The target was the DUF7848 domain-containing protein from Streptomyces.

Target sequence: MTRSVLRFVTHRIRQHPDTDVTFEAECLNCDWTATPSTDGAAVDLDCMRHTGRTEHGGFRRVCTSFALVERAE

Starting antibody Fv, numbered sequentially along each chain: VH: EVQLVESGGGLVQPGGSLRLSCAASGFTFSEEHMSWVRQAPGKGLEWVSVIYITGSTKYADSVKGRFTISRHNSKNTLYLQMNSLRAEDTAVYYCARLDGYFDVWGQGTTVTVSS VL: DIVMTQSPSFLSASVGDRVTITCRASQGVNSKYLAWYQQKPGKAPKLLIYAASKLQSGVPSRFSGSGSGTEFTLTISSLQPEDFATYYCQQIYAGYGYTFGQGTKLEIK

Predicted starting complex, target first:
Amino acid sequence: MTRSVLRFVTHRIRQHPDTDVTFEAECLNCDWTATPSTDGAAVDLDCMRHTGRTEHGGFRRVCTSFALVERAE
Amino acid sequence: EVQLVESGGGLVQPGGSLRLSCAASGFTFSEEHMSWVRQAPGKGLEWVSVIYITGSTKYADSVKGRFTISRHNSKNTLYLQMNSLRAEDTAVYYCARLDGYFDVWGQGTTVTVSS
Amino acid sequence: DIVMTQSPSFLSASVGDRVTITCRASQGVNSKYLAWYQQKPGKAPKLLIYAASKLQSGVPSRFSGSGSGTEFTLTISSLQPEDFATYYCQQIYAGYGYTFGQGTKLEIK
């Protein structure tokens, strides 16, 4: 009876090349959402302008990315 | 009062170039994302391009490399430079404000690409 | 990447009818990024419904929207003569661009 030893193979993770990183935000005090975009600074500026108009200061922010994991050996 | 007015459409040969303009009024232009949307005769709506308030841009695959969106904030003007025009670029081109959704539209300017 | 498919493509109906138009996405769409537009011949589109179910200012209450995930509906509870138009759904997830459905033309019977 042979005893197996668990081994780990080195891998690399990267942004999936056919996808974008995307950014979203929504106000916690009303039904407003920022314009979703591939530019996180643009989403953050939308949020700050919303606060200037409404005095609502809380936002749920989402950054979405897709990954590709490959063997690095 | 919030108003978008497109201009610069016309008839152009295949392979030619054309520059569209969109004059904005009634809102703070520099604080709004802006977009172009087109509609071929008898067809549906197709998003073309967006320029965000940061100046960064995104394009539909069908126009990438041929079209350039830009803005001049002090002139309240959005532009679309169209190069290497093809027959399938024939459409009414709408300027639209993107505030989560396309909430304000111009009346459109017609581009015809024909030999 | 994401395809928005409307059904039916053409719809013939009478004044007073209840009309339902369906928009189906090839991938899940967060309902807060789903919009409906109305377009009359020779005119620019007009935003009707945002966030799948919320009425834009000035839109009559006979219009309503619902749905989530991959299926969304626009309903006109009692069709009026001014409602004969083409209707478009749209998703605004930036990773896929800002994709419209192919449209549903609503004609008077």
């Amino acid at each position: 009876m042979t005893r197996s030893v668990l081994r780990f193979v080195t891998h690399r993770i990267r942004q999936h090349p056919d996808t974008d990183v995307t950014f979203e935000a929504e106000c916690l005090n009303c039904d407003w959402t920022a314009t979703p975009s591939t530019d996180g600074a643009a989403v953050d500026l939308d949020c700050m302008r919303h606060t200037g108009r409404t005095e609502h200061g809380g936002f749920r922010r989402v950054c979405t990315s897709f990954a590709l994991v490959e063997r690095a050996e | 009062e919030v108003q978008l007015v497109e201009s610069g459409g016309g008839l152009v040969q295949p392979g030619g170039s054309l520059r569209l303009s969109c004059a904005a009024s009634g809102f703070t232009f520099s604080e709004e994302h802006m977009s172009w949307v087109r509609q071929a005769p008898g067809k549906g709506l197709e998003w073309v391009s967006v320029i965000y308030i940061t100046g960064s841009t995104k394009y539909a695959d069908s126009v990438k490399g041929r079209f350039t969106i830009s803005r001049h904030n002090s002139k309240n003007t959005l532009y679309l430079q169209m190069n290497s025009l093809r027959a399938e670029d024939t459409a009414v081109y709408y300027c639209a404000r993107l505030d989560g959704y396309f909430d304000v539209w111009g009346q459109g300017t017609t581009v015809t690409v024909s030999s | 990447d994401i395809v928005m498919t409307q059904s039916p493509s053409f719809l013939s109906a009478s004044v007073g009818d209840r009309v339902t138009i369906t928009c189906r996405a090839s991938q899940g769409v967060n309902s807060k990024y789903l919009a409906w537009y109305q377009q009359k011949p020779g005119k620019a589109p007009k935003l009707l419904i945002y966030a799948a179910s919320k009425l834009q200012s000035g839109v009559p209450s006979r219009f309503s929207g619902s749905g989530s995930g991959t299926e969304f509906t626009l309903t006109i509870s009692s069709l009026q003569p001014e409602d004969f138009a083409t209707y478009y759904c749209q998703q605004i997830y930036a990773g896929y661009g800002y994709t419209f459905g192919q449209g549903t033309k609503l004609e008077i019977k």

All structures and changes in binding were predicted by computation, not measured.

## Candidate 1

Heavy-chain T54K lowered predicted affinity. Thr54, in CDR-H2, had hydrogen-bonded to target Asp39. Lysine reached target Leu45 but lost Asp39 despite its opposite charge, suggesting that a short hydroxyl side chain fitted better.

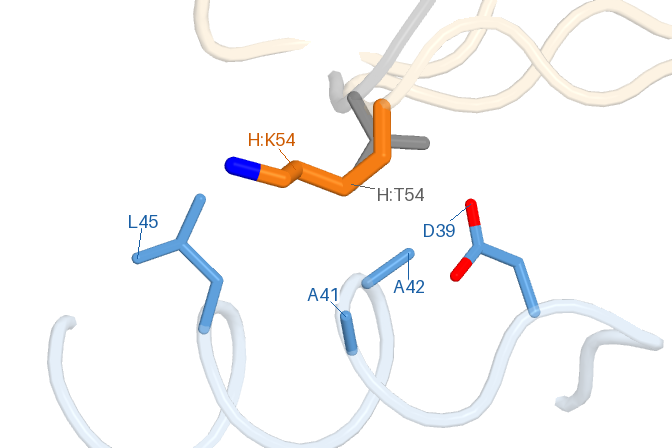
Heavy-chain T54K by target Asp39 and Leu45, with the old side chain gray, the new one orange and target residues blue. Only one of the repeated predictions is pictured each time, with dashes for its possible hydrogen bonds; some don't hold up in repeat predictions, and the text doesn't count them.

## Candidate 2

Heavy-chain Y52W gave a better predicted binder and became the running best. This CDR-H2 position still lay against target Ser37 and Ala42, but tryptophan offered a broader ring and added a hydrogen bond to Ser37, either of which may have helped.

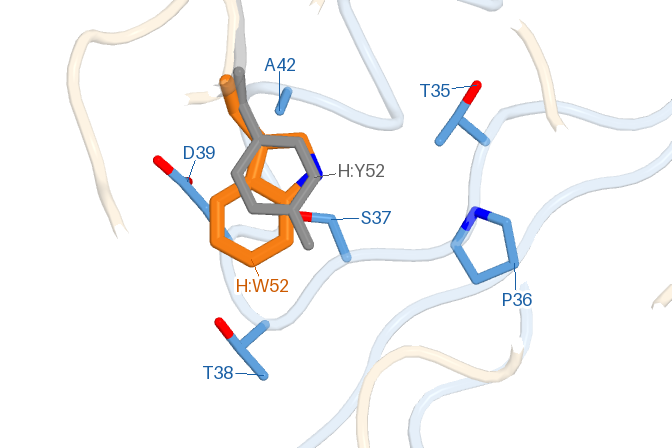
Heavy-chain Y52W by target Ser37 and Ala42.

## Candidate 3

Heavy-chain G100L raised predicted affinity and was carried forward. The CDR-H3 backbone kept its hydrogen bond to target Thr35, while leucine added contact with target Thr33 and Pro36, probably covering surface that glycine left exposed.

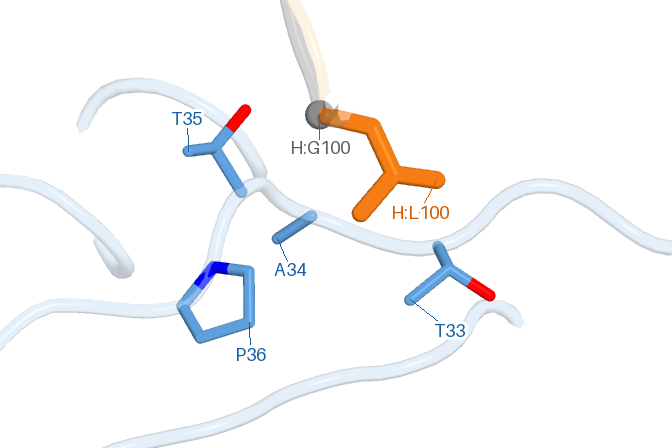
Heavy-chain G100L by target Thr33, Thr35 and Pro36.

## Candidate 4

Heavy-chain I53V left predicted affinity about the same and was not kept. Valine preserved the CDR-H2 contact with target Leu45 and also touched Ala42, so either branched hydrophobic residue seemed to suit this helix.

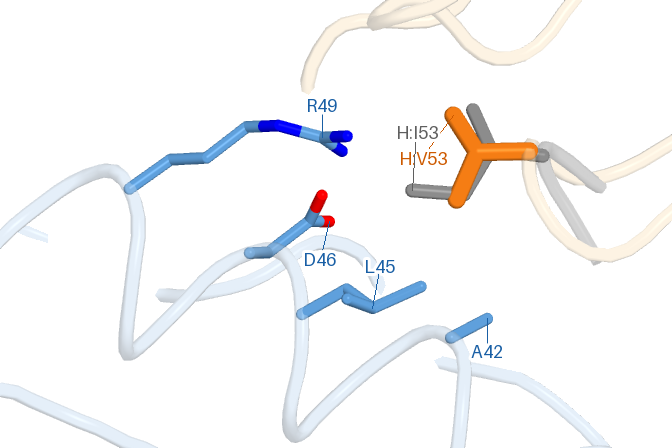
Heavy-chain I53V by target Ala42 and Leu45.

## Candidate 5

Heavy-chain D99Y with light-chain K54N/Y93G/G97A was expected to reduce affinity and was dropped. Heavy-chain Tyr99 gained a hydrogen bond to target Trp32. However, the light chain lost the salt bridge from Lys54 to target Asp31 and the hydrogen bond from Tyr93 to target Thr22, losses that may together have outweighed the gain.

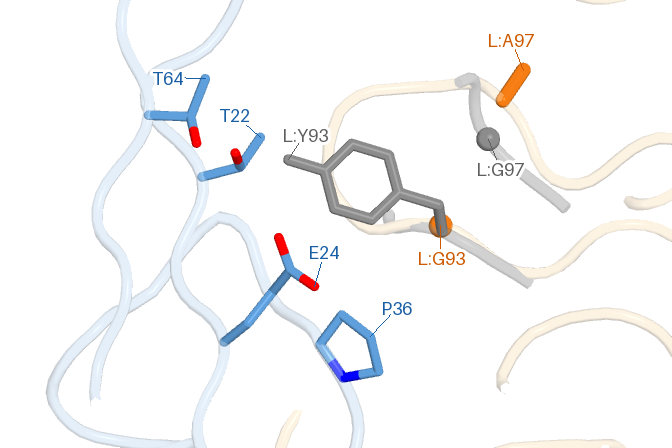
Light-chain Y93G/G97A with target Thr22, Glu24 and Pro36.

## Candidate 6

Light-chain Y96G made little difference to predicted affinity, and the running best stood. Neither residue at this CDR-L3 position touched the target consistently.

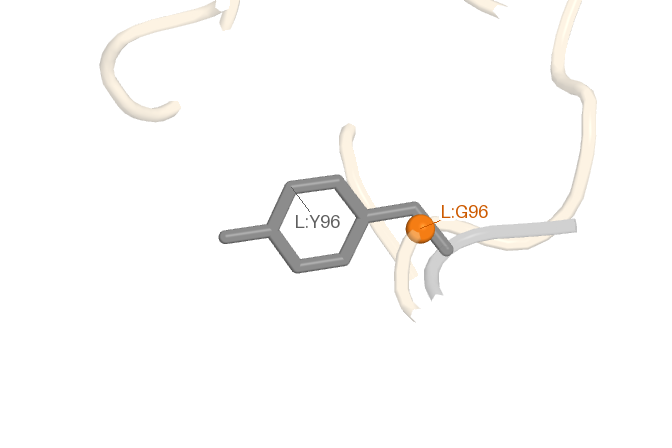
Light-chain Y96G, with no target residue near enough to show.

## Candidate 7

Heavy-chain T54Y produced a far poorer predicted binder and was discarded. Like lysine, tyrosine reached target Leu45 but gave up the hydrogen bond to Asp39. Its hydroxyl presumably sat too far from the backbone to replace threonine's.

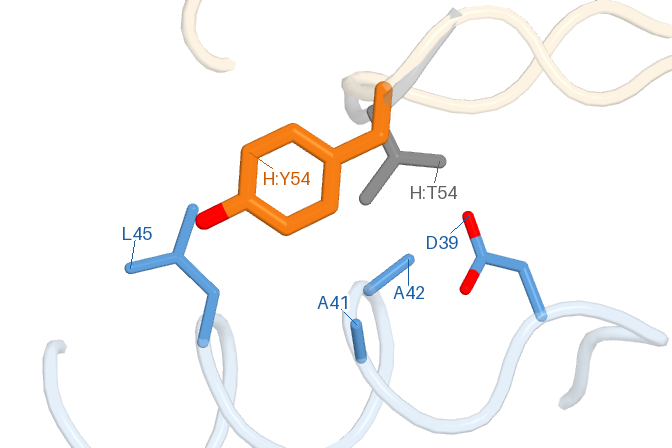
Heavy-chain T54Y by target Asp39 and Leu45.

## Candidate 8

With heavy-chain W52Y/D99E and light-chain I92F/Y93G, predicted affinity was much lower, and none was kept. Light-chain Phe92 settled against target Pro36, but removing light-chain Tyr93 cost its contacts with target Thr22 and Glu24. Heavy-chain Glu99 only grazed the target. The smaller ring at heavy-chain position 52 may also have contributed.

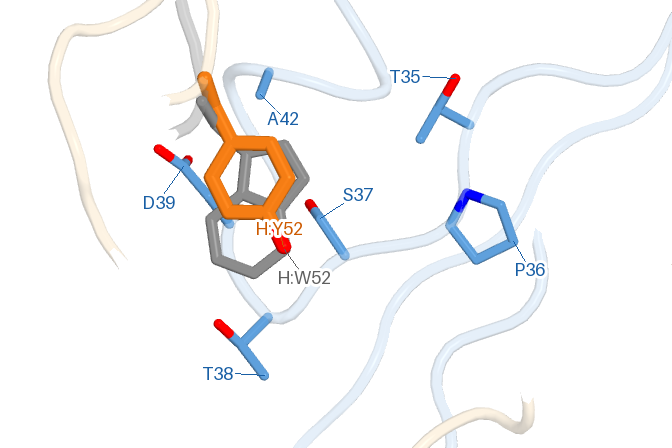
Heavy-chain W52Y by target Ser37 and Ala42.

## Candidate 9

Heavy-chain L98K was expected to reduce affinity greatly and was rejected. Leu98, in CDR-H3, had rested against target Thr35. The variant could not be placed reliably on the target, so its contacts were unknown, although burying a charge there would plausibly be costly.

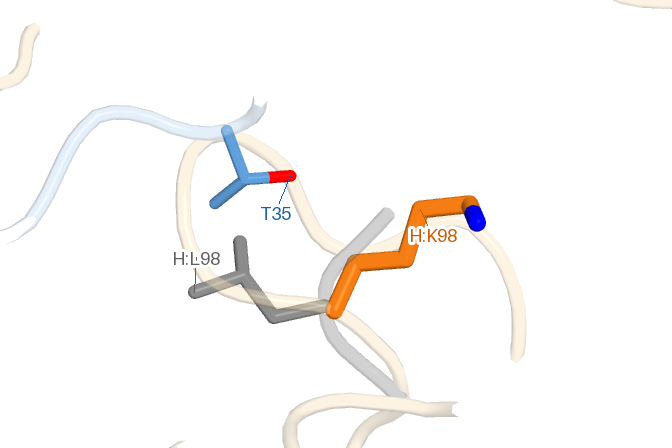
Heavy-chain L98K laid onto the earlier design's pose, by target Thr35.

## Candidate 10

Heavy-chain W52Y alone lowered predicted affinity, so tryptophan stayed. Tyrosine touched target Ser37 but no longer Ala42. Since Trp52 lacked its earlier hydrogen bond to Ser37 in the running best, ring size seemed the likelier source of its advantage.

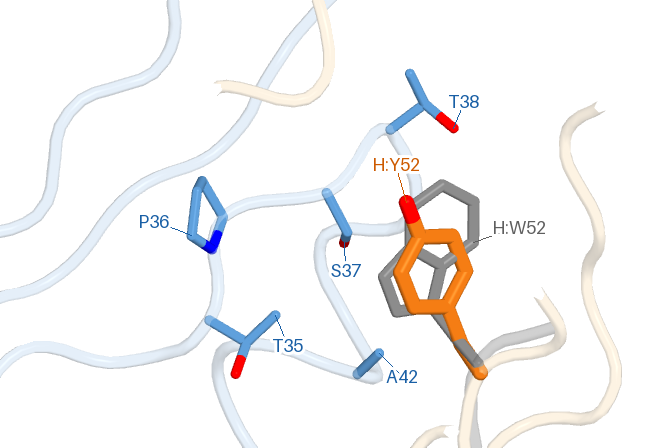
Heavy-chain W52Y by target Pro36, Ser37 and Ala42.

## Candidate 11

Light-chain G95S gave a comparable predicted binder and was not adopted. Serine hydrogen-bonded to the backbone of target Asp20, but light-chain Tyr93 lost its hold on target Thr22 and Glu24. The two effects may have cancelled.

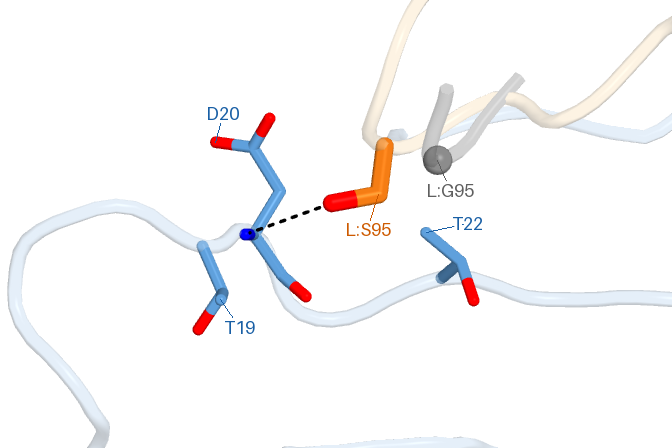
Light-chain G95S by target Asp20 and Thr22.

## Candidate 12

Light-chain G95S/Y96G/G97D/Y98Q was expected to enhance affinity and became the running best. In CDR-L3, Ser95 met target Asp20, although Asp97 brought a like charge near that residue and Tyr93 lost its contacts with target Thr22 and Glu24. Meanwhile, heavy-chain Trp52 gained a hydrogen bond to the backbone of target Pro36, and heavy-chain His33 and Lys58 gained packing against target Asp46 and Thr38, respectively.

The altered loop may have let the heavy chain sit more closely. G95S and Y96G had each been neutral alone, so the benefit probably required one or both of the other mutations, or the combination.

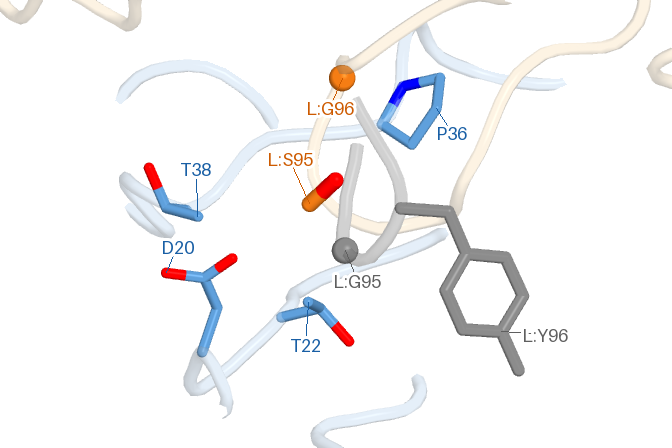
Light-chain G95S/Y96G with target Asp20, Thr22, Pro36 and Thr38.

## Candidate 13

After light-chain Y93L, predicted affinity was essentially unchanged, and tyrosine was retained. In the altered CDR-L3, both side chains merely brushed target Pro36, apparently leaving little to lose.

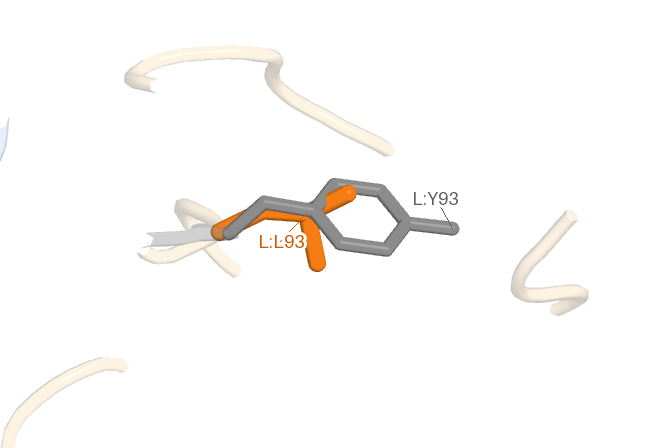
Light-chain Y93L, with no target residue near enough to show.

## Candidate 14

Heavy-chain H33Y made a much poorer predicted binder and was set aside. Tyrosine kept the CDR-H1 contacts with target Thr35 and Asp46 and added a hydrogen bond to the backbone of target Ala42, so its own contacts did not explain the result. Its bulk may have shifted the interface, since heavy-chain Trp52 traded its bond to target Pro36 for one to Ser37, and light-chain Ser95 left target Asp20.

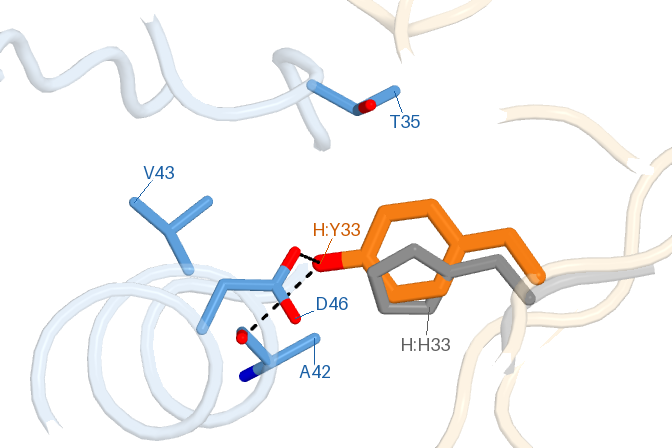
Heavy-chain H33Y by target Thr35, Ala42 and Asp46.

## Candidate 15

Light-chain S95M lowered predicted affinity and was not kept. Serine had lain against target Asp20, whereas methionine found no lasting contact, and heavy-chain Trp52 lost its bond to target Pro36. A long hydrophobic side chain seemed ill suited to this acidic spot.

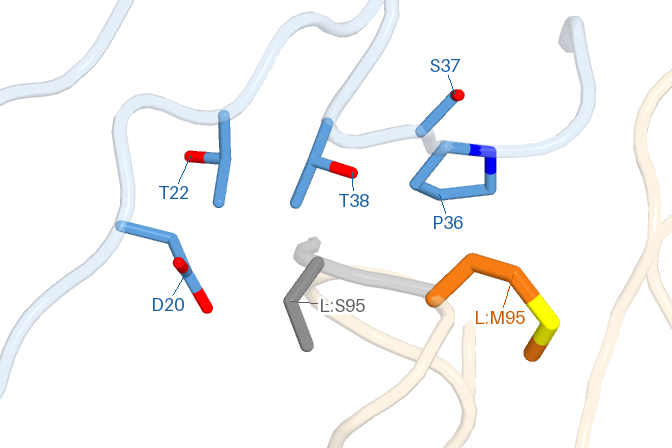
Light-chain S95M with target Asp20, Thr22 and Pro36.

## Candidate 16

Heavy-chain E32R/T54A with light-chain Y33S/A94R was expected to reduce affinity sharply and was rejected. Light-chain Arg94 formed a salt bridge with target Glu24, but the hydrogen bonds from light-chain Tyr33 to that glutamate and from heavy-chain Thr54 to target Asp39 disappeared. Heavy-chain Arg32 also placed a positive charge beside target Arg49. These possible costs could not be separated.

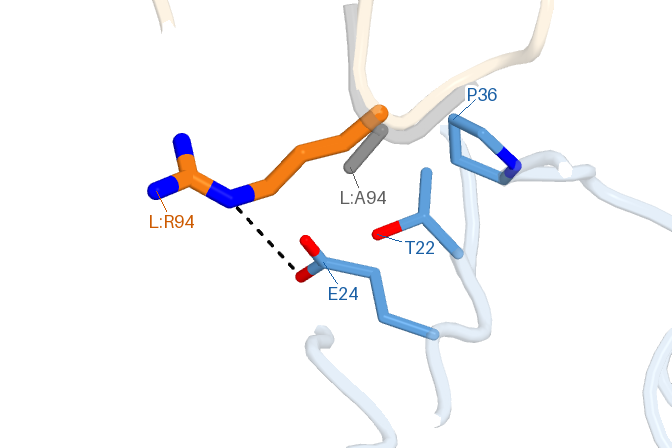
Light-chain A94R by target Thr22, Glu24 and Pro36.

## Candidate 17

Heavy-chain L100T with light-chain Y33V/Y93F/S95T yielded a poorer predicted binder, leaving the running best in place. Heavy-chain Thr100 exchanged packing against target Thr33 for hydrogen bonds to the target backbone. Light-chain Val33, in CDR-L1, lost tyrosine's bond to target Glu24 and most of its packing. Reduced surface coverage was a plausible cause, though no mutation was isolated.

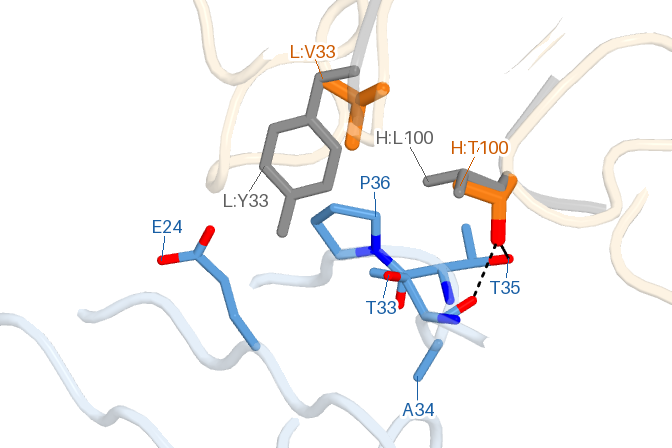
Heavy-chain L100T and light-chain Y33V by target Glu24, Thr33, Thr35 and Pro36.

## What the predictions favored

Candidate 12 was the best overall, a far better predicted binder than the start, with a confidently modelled interface. It carried heavy-chain Y52W/G100L and light-chain G95S/Y96G/G97D/Y98Q.

Final sequence: VH: EVQLVESGGGLVQPGGSLRLSCAASGFTFSEEHMSWVRQAPGKGLEWVSVIWITGSTKYADSVKGRFTISRHNSKNTLYLQMNSLRAEDTAVYYCARLDLYFDVWGQGTTVTVSS VL: DIVMTQSPSFLSASVGDRVTITCRASQGVNSKYLAWYQQKPGKAPKLLIYAASKLQSGVPSRFSGSGSGTEFTLTISSLQPEDFATYYCQQIYASGDQTFGQGTKLEIK

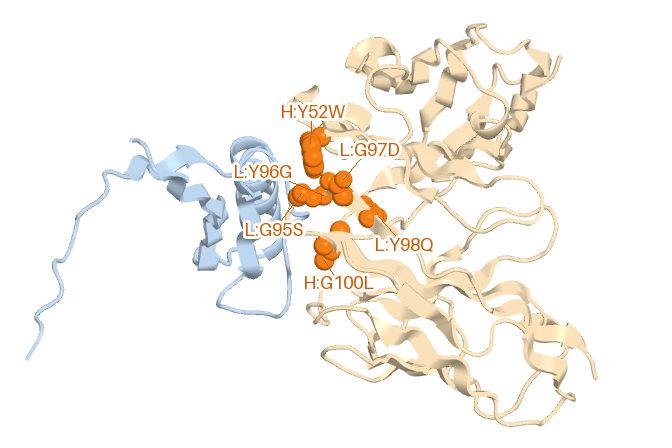
The final complex, with the target pale blue, the binder pale orange and side chains that differ from the start as orange spheres.

The predictions favored a heavy chain fitted closely to the target's Thr33 to Asp39 loop and the following helix. That meant tryptophan at heavy-chain position 52, leucines at 98 and 100, and isoleucine or valine at 53. Compact hydrogen-bonding residues suited the target's aspartates, with heavy-chain Thr54 and Ser56 facing Asp39 and heavy-chain His33 facing Asp46.

In the light chain, the favored design kept Tyr33 against target Glu24 and took the four CDR-L3 mutations as a set, with a small residue at 95. Salt bridges joined light-chain Lys32 and Lys54 to target Glu26 and Asp31, and heavy-chain Lys58 to target Asp20, though none was tested alone.

The predictions argued against long or bulky residues at heavy-chain 54, tyrosine at heavy-chain 33, lysine at heavy-chain 98 and methionine at light-chain 95. An added hydrogen bond or salt bridge often failed to raise predicted affinity when established contacts were lost in exchange.